Scientist: The target is a YhbY family RNA-binding protein from Thermosphaera aggregans: MDEEVRGEDFRERLKERRRGKVDIRIGKKGVTESLLEEVRRRLEKQGVVKVKVLKSARAEPGFNREEFAEEVARAVGGVLREVKGYTFIIVKKDR

The starting binder is a nanobody, numbered sequentially along its chain: QVQLQESGGGLVQAGGSLRLSCVASGRTDSNAVRVWFRQAPGKERKFVAAISGSVTNYAESVKGRFTISRDNAKNTVHLQMNSLKPEDTAVYYCHSFSARSPGPYWGKGTQVTVSS

Predicted starting complex, target first:
């Protein structure tokens, strides 16, 4: 497959998430096993995934949105692309 | 609020196996994400494997050789390390986070030394 064509598909999917598309919301149930499986599956299929952490999932004092995003990205084997408020985008690692 | 304690490290010959354990105590959460990191001499800590429930993920350097598993009844996660190489020599750290306790929480580490 042509690297340039794959690069344009990736940029379009990333642009959609930057415009507001959220793939996964983390709510009052927290970071469950099924949530992580869904993040990994979407990341594998599309190379990019946007996660939103809802207020119900982060009510505790001391919640660190950047560290949480980094830890999640590392746990799923992806690369954290951006953090905006309580959303973050993870992209698939290059090999 | 959450204390983590690793065990199972030691000296092993290249090609051998070790099984690490990480016990959580205090206000534990059975759904907490459990992660192993390792730190080689003079290097930064590096991700090895993560588990939350049945979900596992591995660093490429350990895929096929290491297996992370969880025993929820004992608040314990395990890291089965097979086909060990000298490059696996490091202090292995257990850590955890969850939505209510975003941490991370760290254990004090356990030394793994792989001799040729």
């Amino acid at each position: 497959m042509d690297e340039e064509v794959r690069g344009e598909d990736f940029r379009e999917r990333l642009k959609e998430r930057r415009r507001g598309k959220v793939d996964i919301r983390i709510g009052k149930k927290g970071v469950t096993e099924s949530l992580l499986e869904e993040v990994r599956r979407r990341l594998e299929k599309q190379g990019v995934v946007k996660v939103k952490v809802l207020k119900s999932a982060r009510a505790e004092p001391g919640f660190n949105r950047e560290e949480f995003a980094e830890e999640v990205a590392r746990a799923v084997g992806g690369v954290l692309r951006e953090v905006k408020g309580y959303t973050f985008i993870i992209v698939k690692k290059d090999r | 609020q959450v204390q983590l304690q690793e065990s199972g490290g030691g000296l092993v010959q290249a090609g051998g196996s070790l099984r690490l354990s990480c016990v959580a105590s205090g206000r534990t959460d059975s759904n907490a994400v459990r992660v192993w990191f390792r730190q080689a001499p003079g290097k930064e800590r590096k991700f090895v494997a993560a588990i939350s429930g049945s979900v596992t993920n591995y660093a490429e350097s350990v895929k096929g050789r290491f297996t992370i598993s969880r025993d929820n009844a004992k608040n314990t996660v395990h890291l089965q390390m097979n086909s060990l190489k000298p490059e696996d020599t490091a202090v292995y750290y257990c850590h955890s986070f969850s939505a209510r306790s975003p941490g991370p929480y760290w254990g004090k580490g356990t030394q793994v030394t792989v001799s040729s």

What is the site like?

Colleague: The target's helices supply hydrophobic L36, F68, V72 and A75, along with charged E33, R40, E67, E71 and R74. Its strands add I26 and V53, and its loops V31, A59, E60 and F63. Every structure and outcome here is computed rather than measured, reflecting how a prediction rates each variant's interface.

Scientist: What does N31S/V33F/V55E do to the nanobody?

Colleague: It comes out behind the start in the prediction. CDR1 gets a smaller polar residue and an aromatic ring, and CDR2 an acid. Neither design is placed reliably on the target, so contacts offer no explanation.

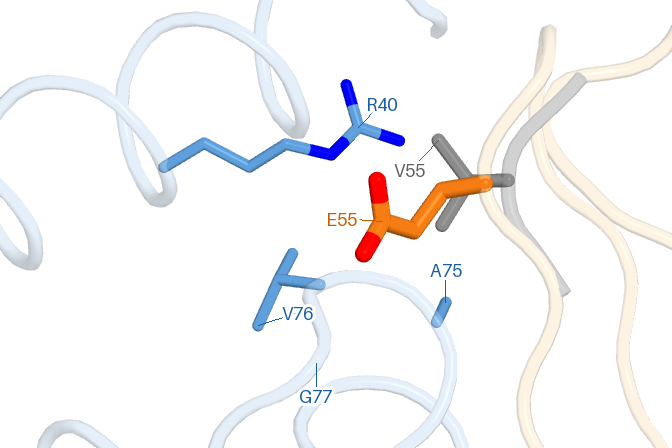
V55E, with the old binder overlaid on the new pose, the old side chain gray, the new orange, and target R40, A75, V76 and G77 blue. Dashes in these pictures mark polar contacts in a single prediction; only those that persist from model to model count as bonds in the text.

Scientist: And F97R, in CDR3?

Colleague: A predicted loss against the start. An aromatic ring gives way to a positive charge, which may be costlier to bury, though no dependable pose supports that inference.

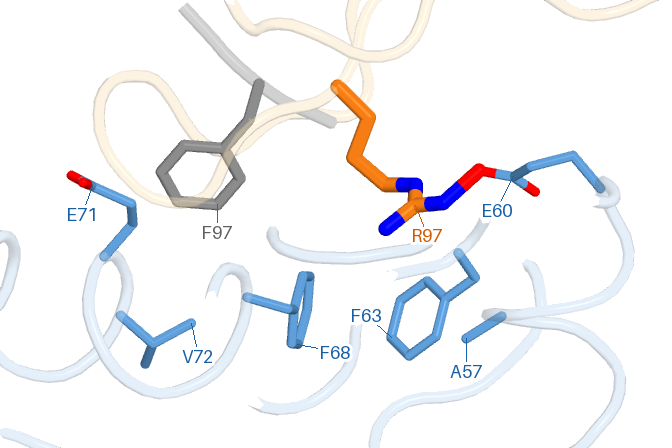
F97R with target F63, F68, E71 and V72.

Scientist: What about S52R/G53S/V55L, all in CDR2?

Colleague: It underperforms the start in silico. The loop gains charge and bulk and loses a flexible glycine, while the binder's placement stays uncertain.

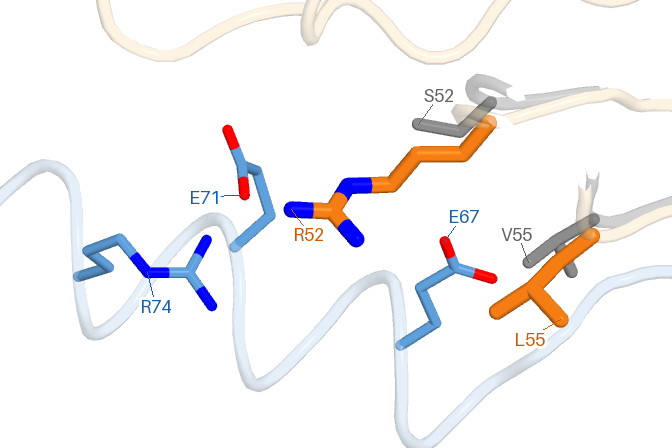
S52R/V55L with target E67, E71 and R74, the old binder overlaid on the new pose.

Scientist: And V55Y alone?

Colleague: The prediction is about level with the start, which remains the running best. A large aromatic side chain here does not settle the pose.

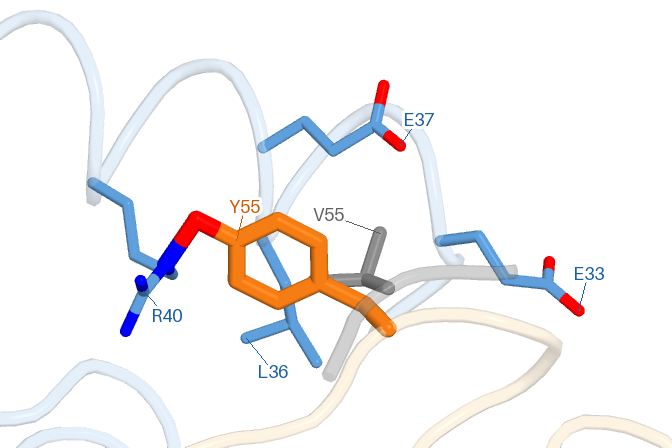
V55Y with target E33, L36, E37 and R40.

Scientist: How does V55Q compare?

Colleague: Again there is essentially no predicted change, and no clear pose. With both a polar amide and a ring tolerated, binder position 55 seems to matter little in this background.

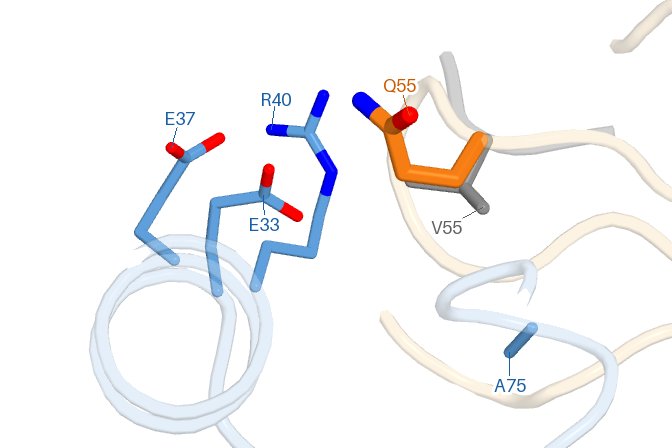
V55Q with target E33, E37, R40 and A75, the old binder overlaid on the new pose.

Scientist: What happens with S52E/S54T/V55A?

Colleague: The calculation disfavors it relative to the start. CDR2 gains an acid and a branched hydroxyl residue while its valine shrinks. There are no trustworthy contacts to interpret.

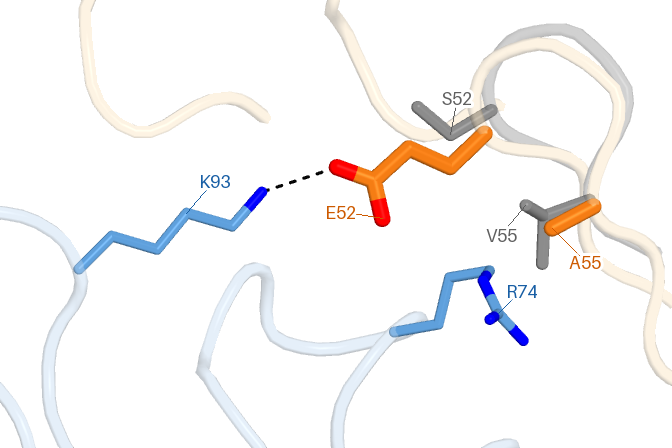
S52E/V55A with target R74 and K93, the old binder overlaid on the new pose.

Scientist: And A99D, in CDR3?

Colleague: This mutant is expected to be a weaker binder than the start. A carboxylate is harder to remove from water than a methyl group, but with the pose unresolved, that is only a possible cause.

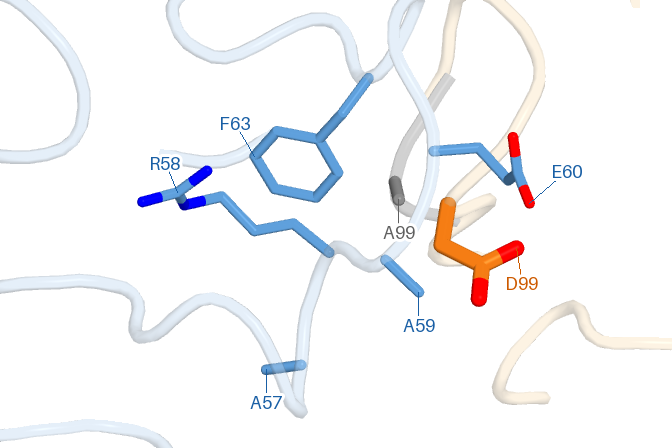
A99D with target A57, R58, A59, E60 and F63, the old binder overlaid on the new pose.

Scientist: What of S52R/G53V/F97Y?

Colleague: It falls behind the start in the prediction. CDR2 becomes bulkier and more positive, and the CDR3 ring gains a hydroxyl. No convincing pose emerges to show which matters.

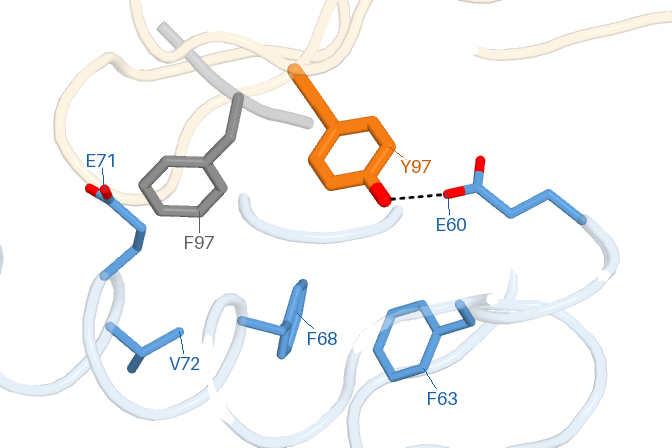
F97Y with target F63, F68, E71 and V72.

Scientist: And A50F/S54N/R100K?

Colleague: A predicted loss, so the start is kept. CDR2 gains a ring and an amide, and CDR3 exchanges one basic residue for another. The placement is still too uncertain to say why it loses.

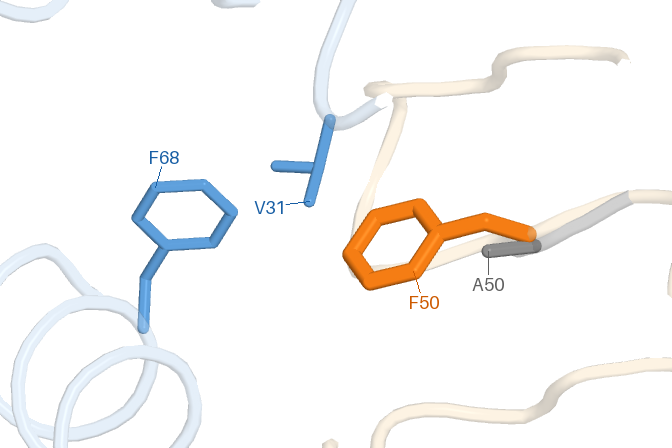
A50F with target V31 and F68, the old binder overlaid on the new pose.

Scientist: What does S52L do?

Colleague: It gives a large predicted gain and becomes the running best. The nanobody now has a defined pose, with this CDR2 leucine resting against target V31, T32, E33 and L36. As the only edit, it earns the credit. Its nonpolar side chain plausibly anchors the loop on V31 and L36, which would suit small polar serine, or the charged arginine and glutamate of earlier mutants, less well.

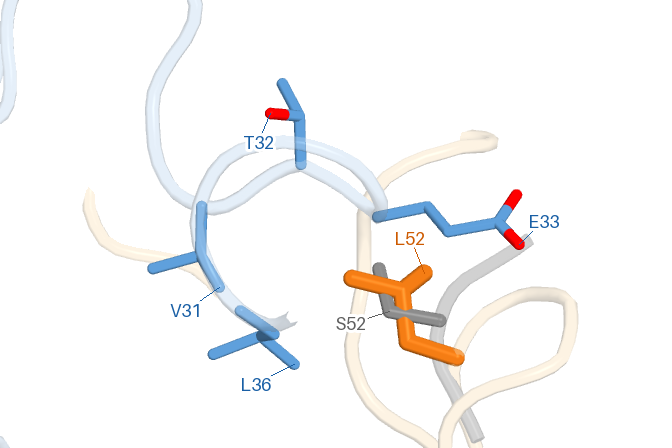
S52L with target V31, T32, E33 and L36.

Scientist: With that carried forward, what about L52I/F97Y/P104V?

Colleague: It is strongly disfavored by the calculation, and the defined pose disappears. In the running best, besides the L52 contacts, CDR3's F97 lies against target F68, E71 and V72, and its P104 against target E67. Branching closer to the backbone at 52, adding a hydroxyl at 97 or losing proline's rigidity could each disturb that fit.

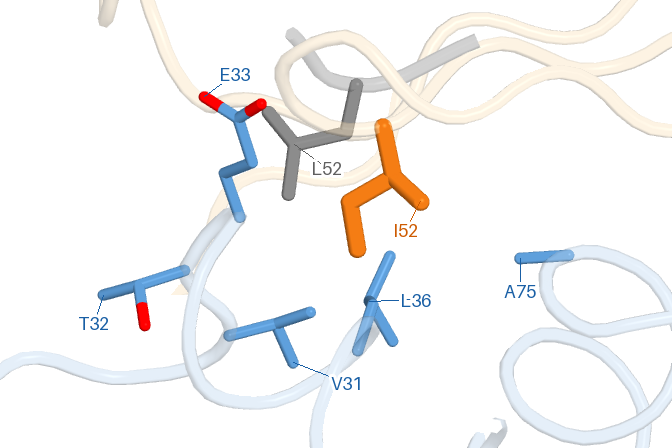
L52I with target V31, T32, E33, L36 and A75, the mutant overlaid on the earlier design's pose.

Scientist: And V55T/F97I/A99I?

Colleague: It outperforms the running best in silico, and all three edits are carried forward. Binder A99 touched target F68 and made a backbone hydrogen bond with A59. In the shifted pose, I99 nestles among target I26, V53, A57, A59, F63 and F68, and its backbone pairs with that of E60. The larger side chain appears to fill a hydrophobic pocket.

Binder I97 keeps the ring's contacts with target F68 and E71, trading V72 for E67. Binder V55 lay against target L36 and E37, whereas T55, with its hydroxyl, hydrogen-bonds to R40 and also touches V76. Elsewhere, binder V33 gains target F68 and E71, and binder V35 gains E71. Binder L52 leaves target T32 and E33, and binder H95 loses its hydrogen bond to E71. No edit can take the credit alone.

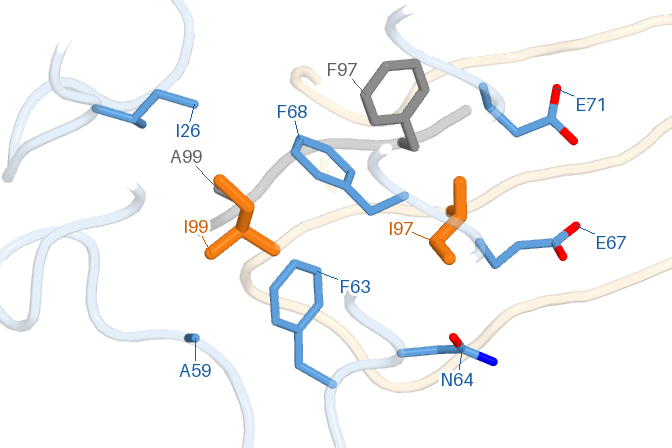
F97I/A99I with target I26, A59, F63, E67, F68 and E71.

Scientist: How does S101M/P102Y/G103K fare?

Colleague: It comes out far behind the running best in the prediction. These CDR3 residues gain little: 101 still grazes target E60 and now brushes F63, 102 stays against E60, and 103 still lacks a lasting partner. The pose moves, giving CDR2 new contacts with target E33 and A75, but binder V33 and V35 lose their hold on the helix bearing target F68 and E71. Replacing proline and glycine may reshape the loop.

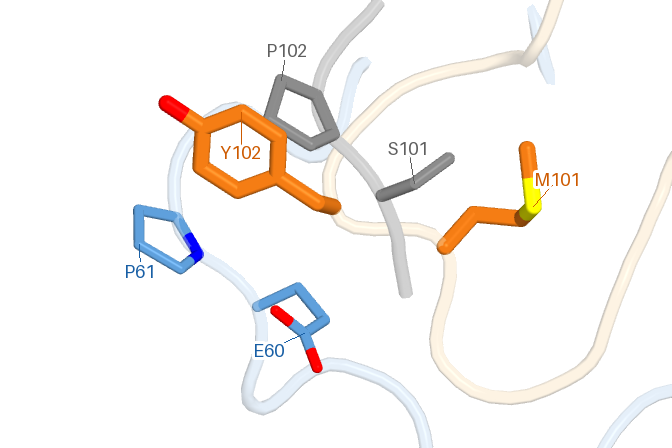
S101M/P102Y with target E60 and P61.

Scientist: What about T55R/S98T/I99L?

Colleague: A large predicted loss. Binder R55 forms a salt bridge with target E44, but replaces the hydrogen bond to R40 with a probably repulsive pairing of positive charges. Binder L99 keeps the backbone bond and gains target V31, yet loses I26 and A57, suggesting that shape matters in the pocket. Binder position 98 only skims the target, at V31 instead of F63 and F68. Binder V33, F37 and A50 also lose contacts, and the blame cannot be assigned to one edit.

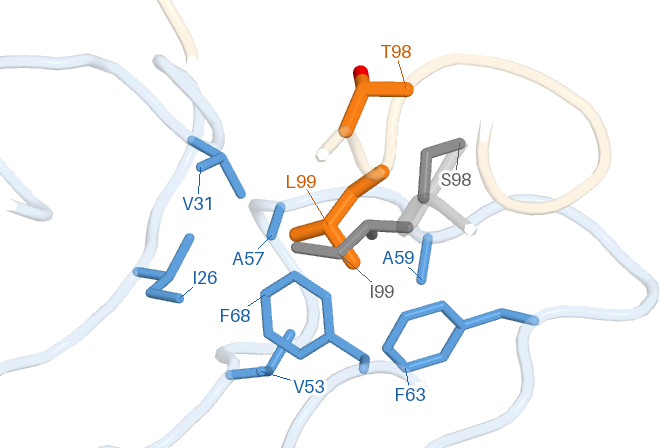
S98T/I99L with target I26, V31, V53, A57, F63 and F68.

Scientist: And I97F/S98T/I99A?

Colleague: This is expected to be a much weaker binder than the running best, and it has no reliable placement. Alanine presumably cannot fill the pocket that binder I99 occupied. Yet F97 and A99 allowed a defined pose in the S52L mutant, which differs from this one only at 55 and 98, so one or both threonines seem to contribute in this setting.

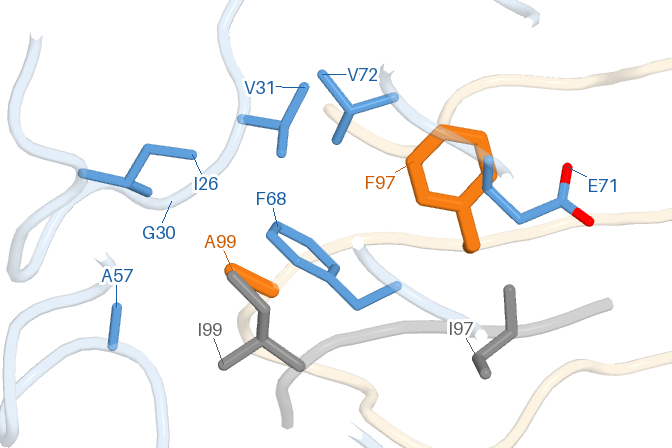
I97F/I99A with target I26, V31, A57, F68, E71 and V72.

Scientist: What does L52G/S101E/G103V do?

Colleague: It underperforms the running best by a wide margin in silico. Binder L52 sat against target V31, L36, V72 and A75, while glycine merely brushes E33. Binder E101 grazes target E60 as serine did, now with a like charge, and V103 finds new contacts with target E67 and E71. The pose shifts, moving binder V33 from target F68 and E71 to V31, T32 and L36. Losing the leucine anchor is a plausible cause, though it is not isolated.

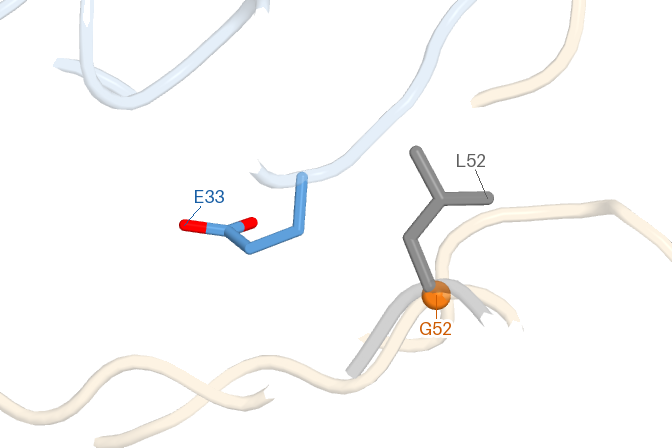
L52G with target E33, the old binder overlaid on the new pose.

Scientist: And L52S/S98T/I99A?

Colleague: The calculation heavily disfavors it against the running best, and no stable placement is predicted. Binder L52 and I99 both met hydrophobic target surfaces, so shrinking them probably removes two anchors. Binder S98 made only glancing contact, but its edit may also contribute.

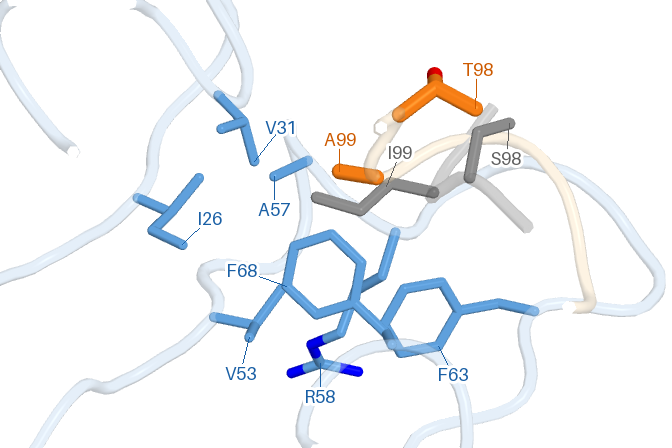
S98T/I99A with target I26, V31, V53, A57, F63 and F68.

Scientist: Which design is best overall?

Colleague: S52L/V55T/F97I/A99I, which comes out far ahead of the start in the prediction, with moderate confidence in its modelled interface. Its sequence is: QVQLQESGGGLVQAGGSLRLSCVASGRTDSNAVRVWFRQAPGKERKFVAAILGSTTNYAESVKGRFTISRDNAKNTVHLQMNSLKPEDTAVYYCHSISIRSPGPYWGKGTQVTVSS

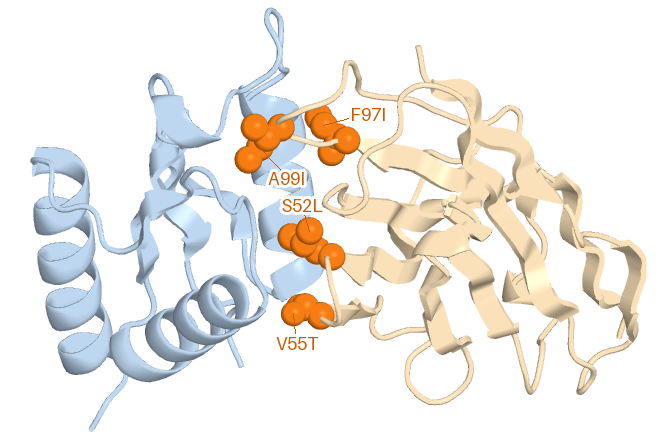
The whole final complex, with the target pale blue, the binder pale orange and side chains that differ from the start as orange spheres.

Scientist: So what does this target want from a binder?

Colleague: The predictions favor two hydrophobic anchors: leucine at binder position 52 against target V31, L36, V72 and A75, and isoleucine at 99 in the pocket around target I26, V53, F63 and F68. Only the leucine's benefit is isolated. The isoleucine arrives together with binder I97, against target E67, F68 and E71, and T55, a small neutral hydrogen-bond partner for target R40.

Around them, binder V33, V35 and framework F37 and F47 cover the target helix from F68 to R74. Binder R27 forms a salt bridge with target E60, while binder S54 and H95 hydrogen-bond to target E33 and E67, respectively.

Judging mostly from combined edits, the predictions disfavor small or charged residues at either anchor, swapping leucine and isoleucine there, arginine beside target R40, and added bulk at binder positions 101 to 103. They favor nonpolar side chains of fitting shape, surrounded by compatible polar contacts.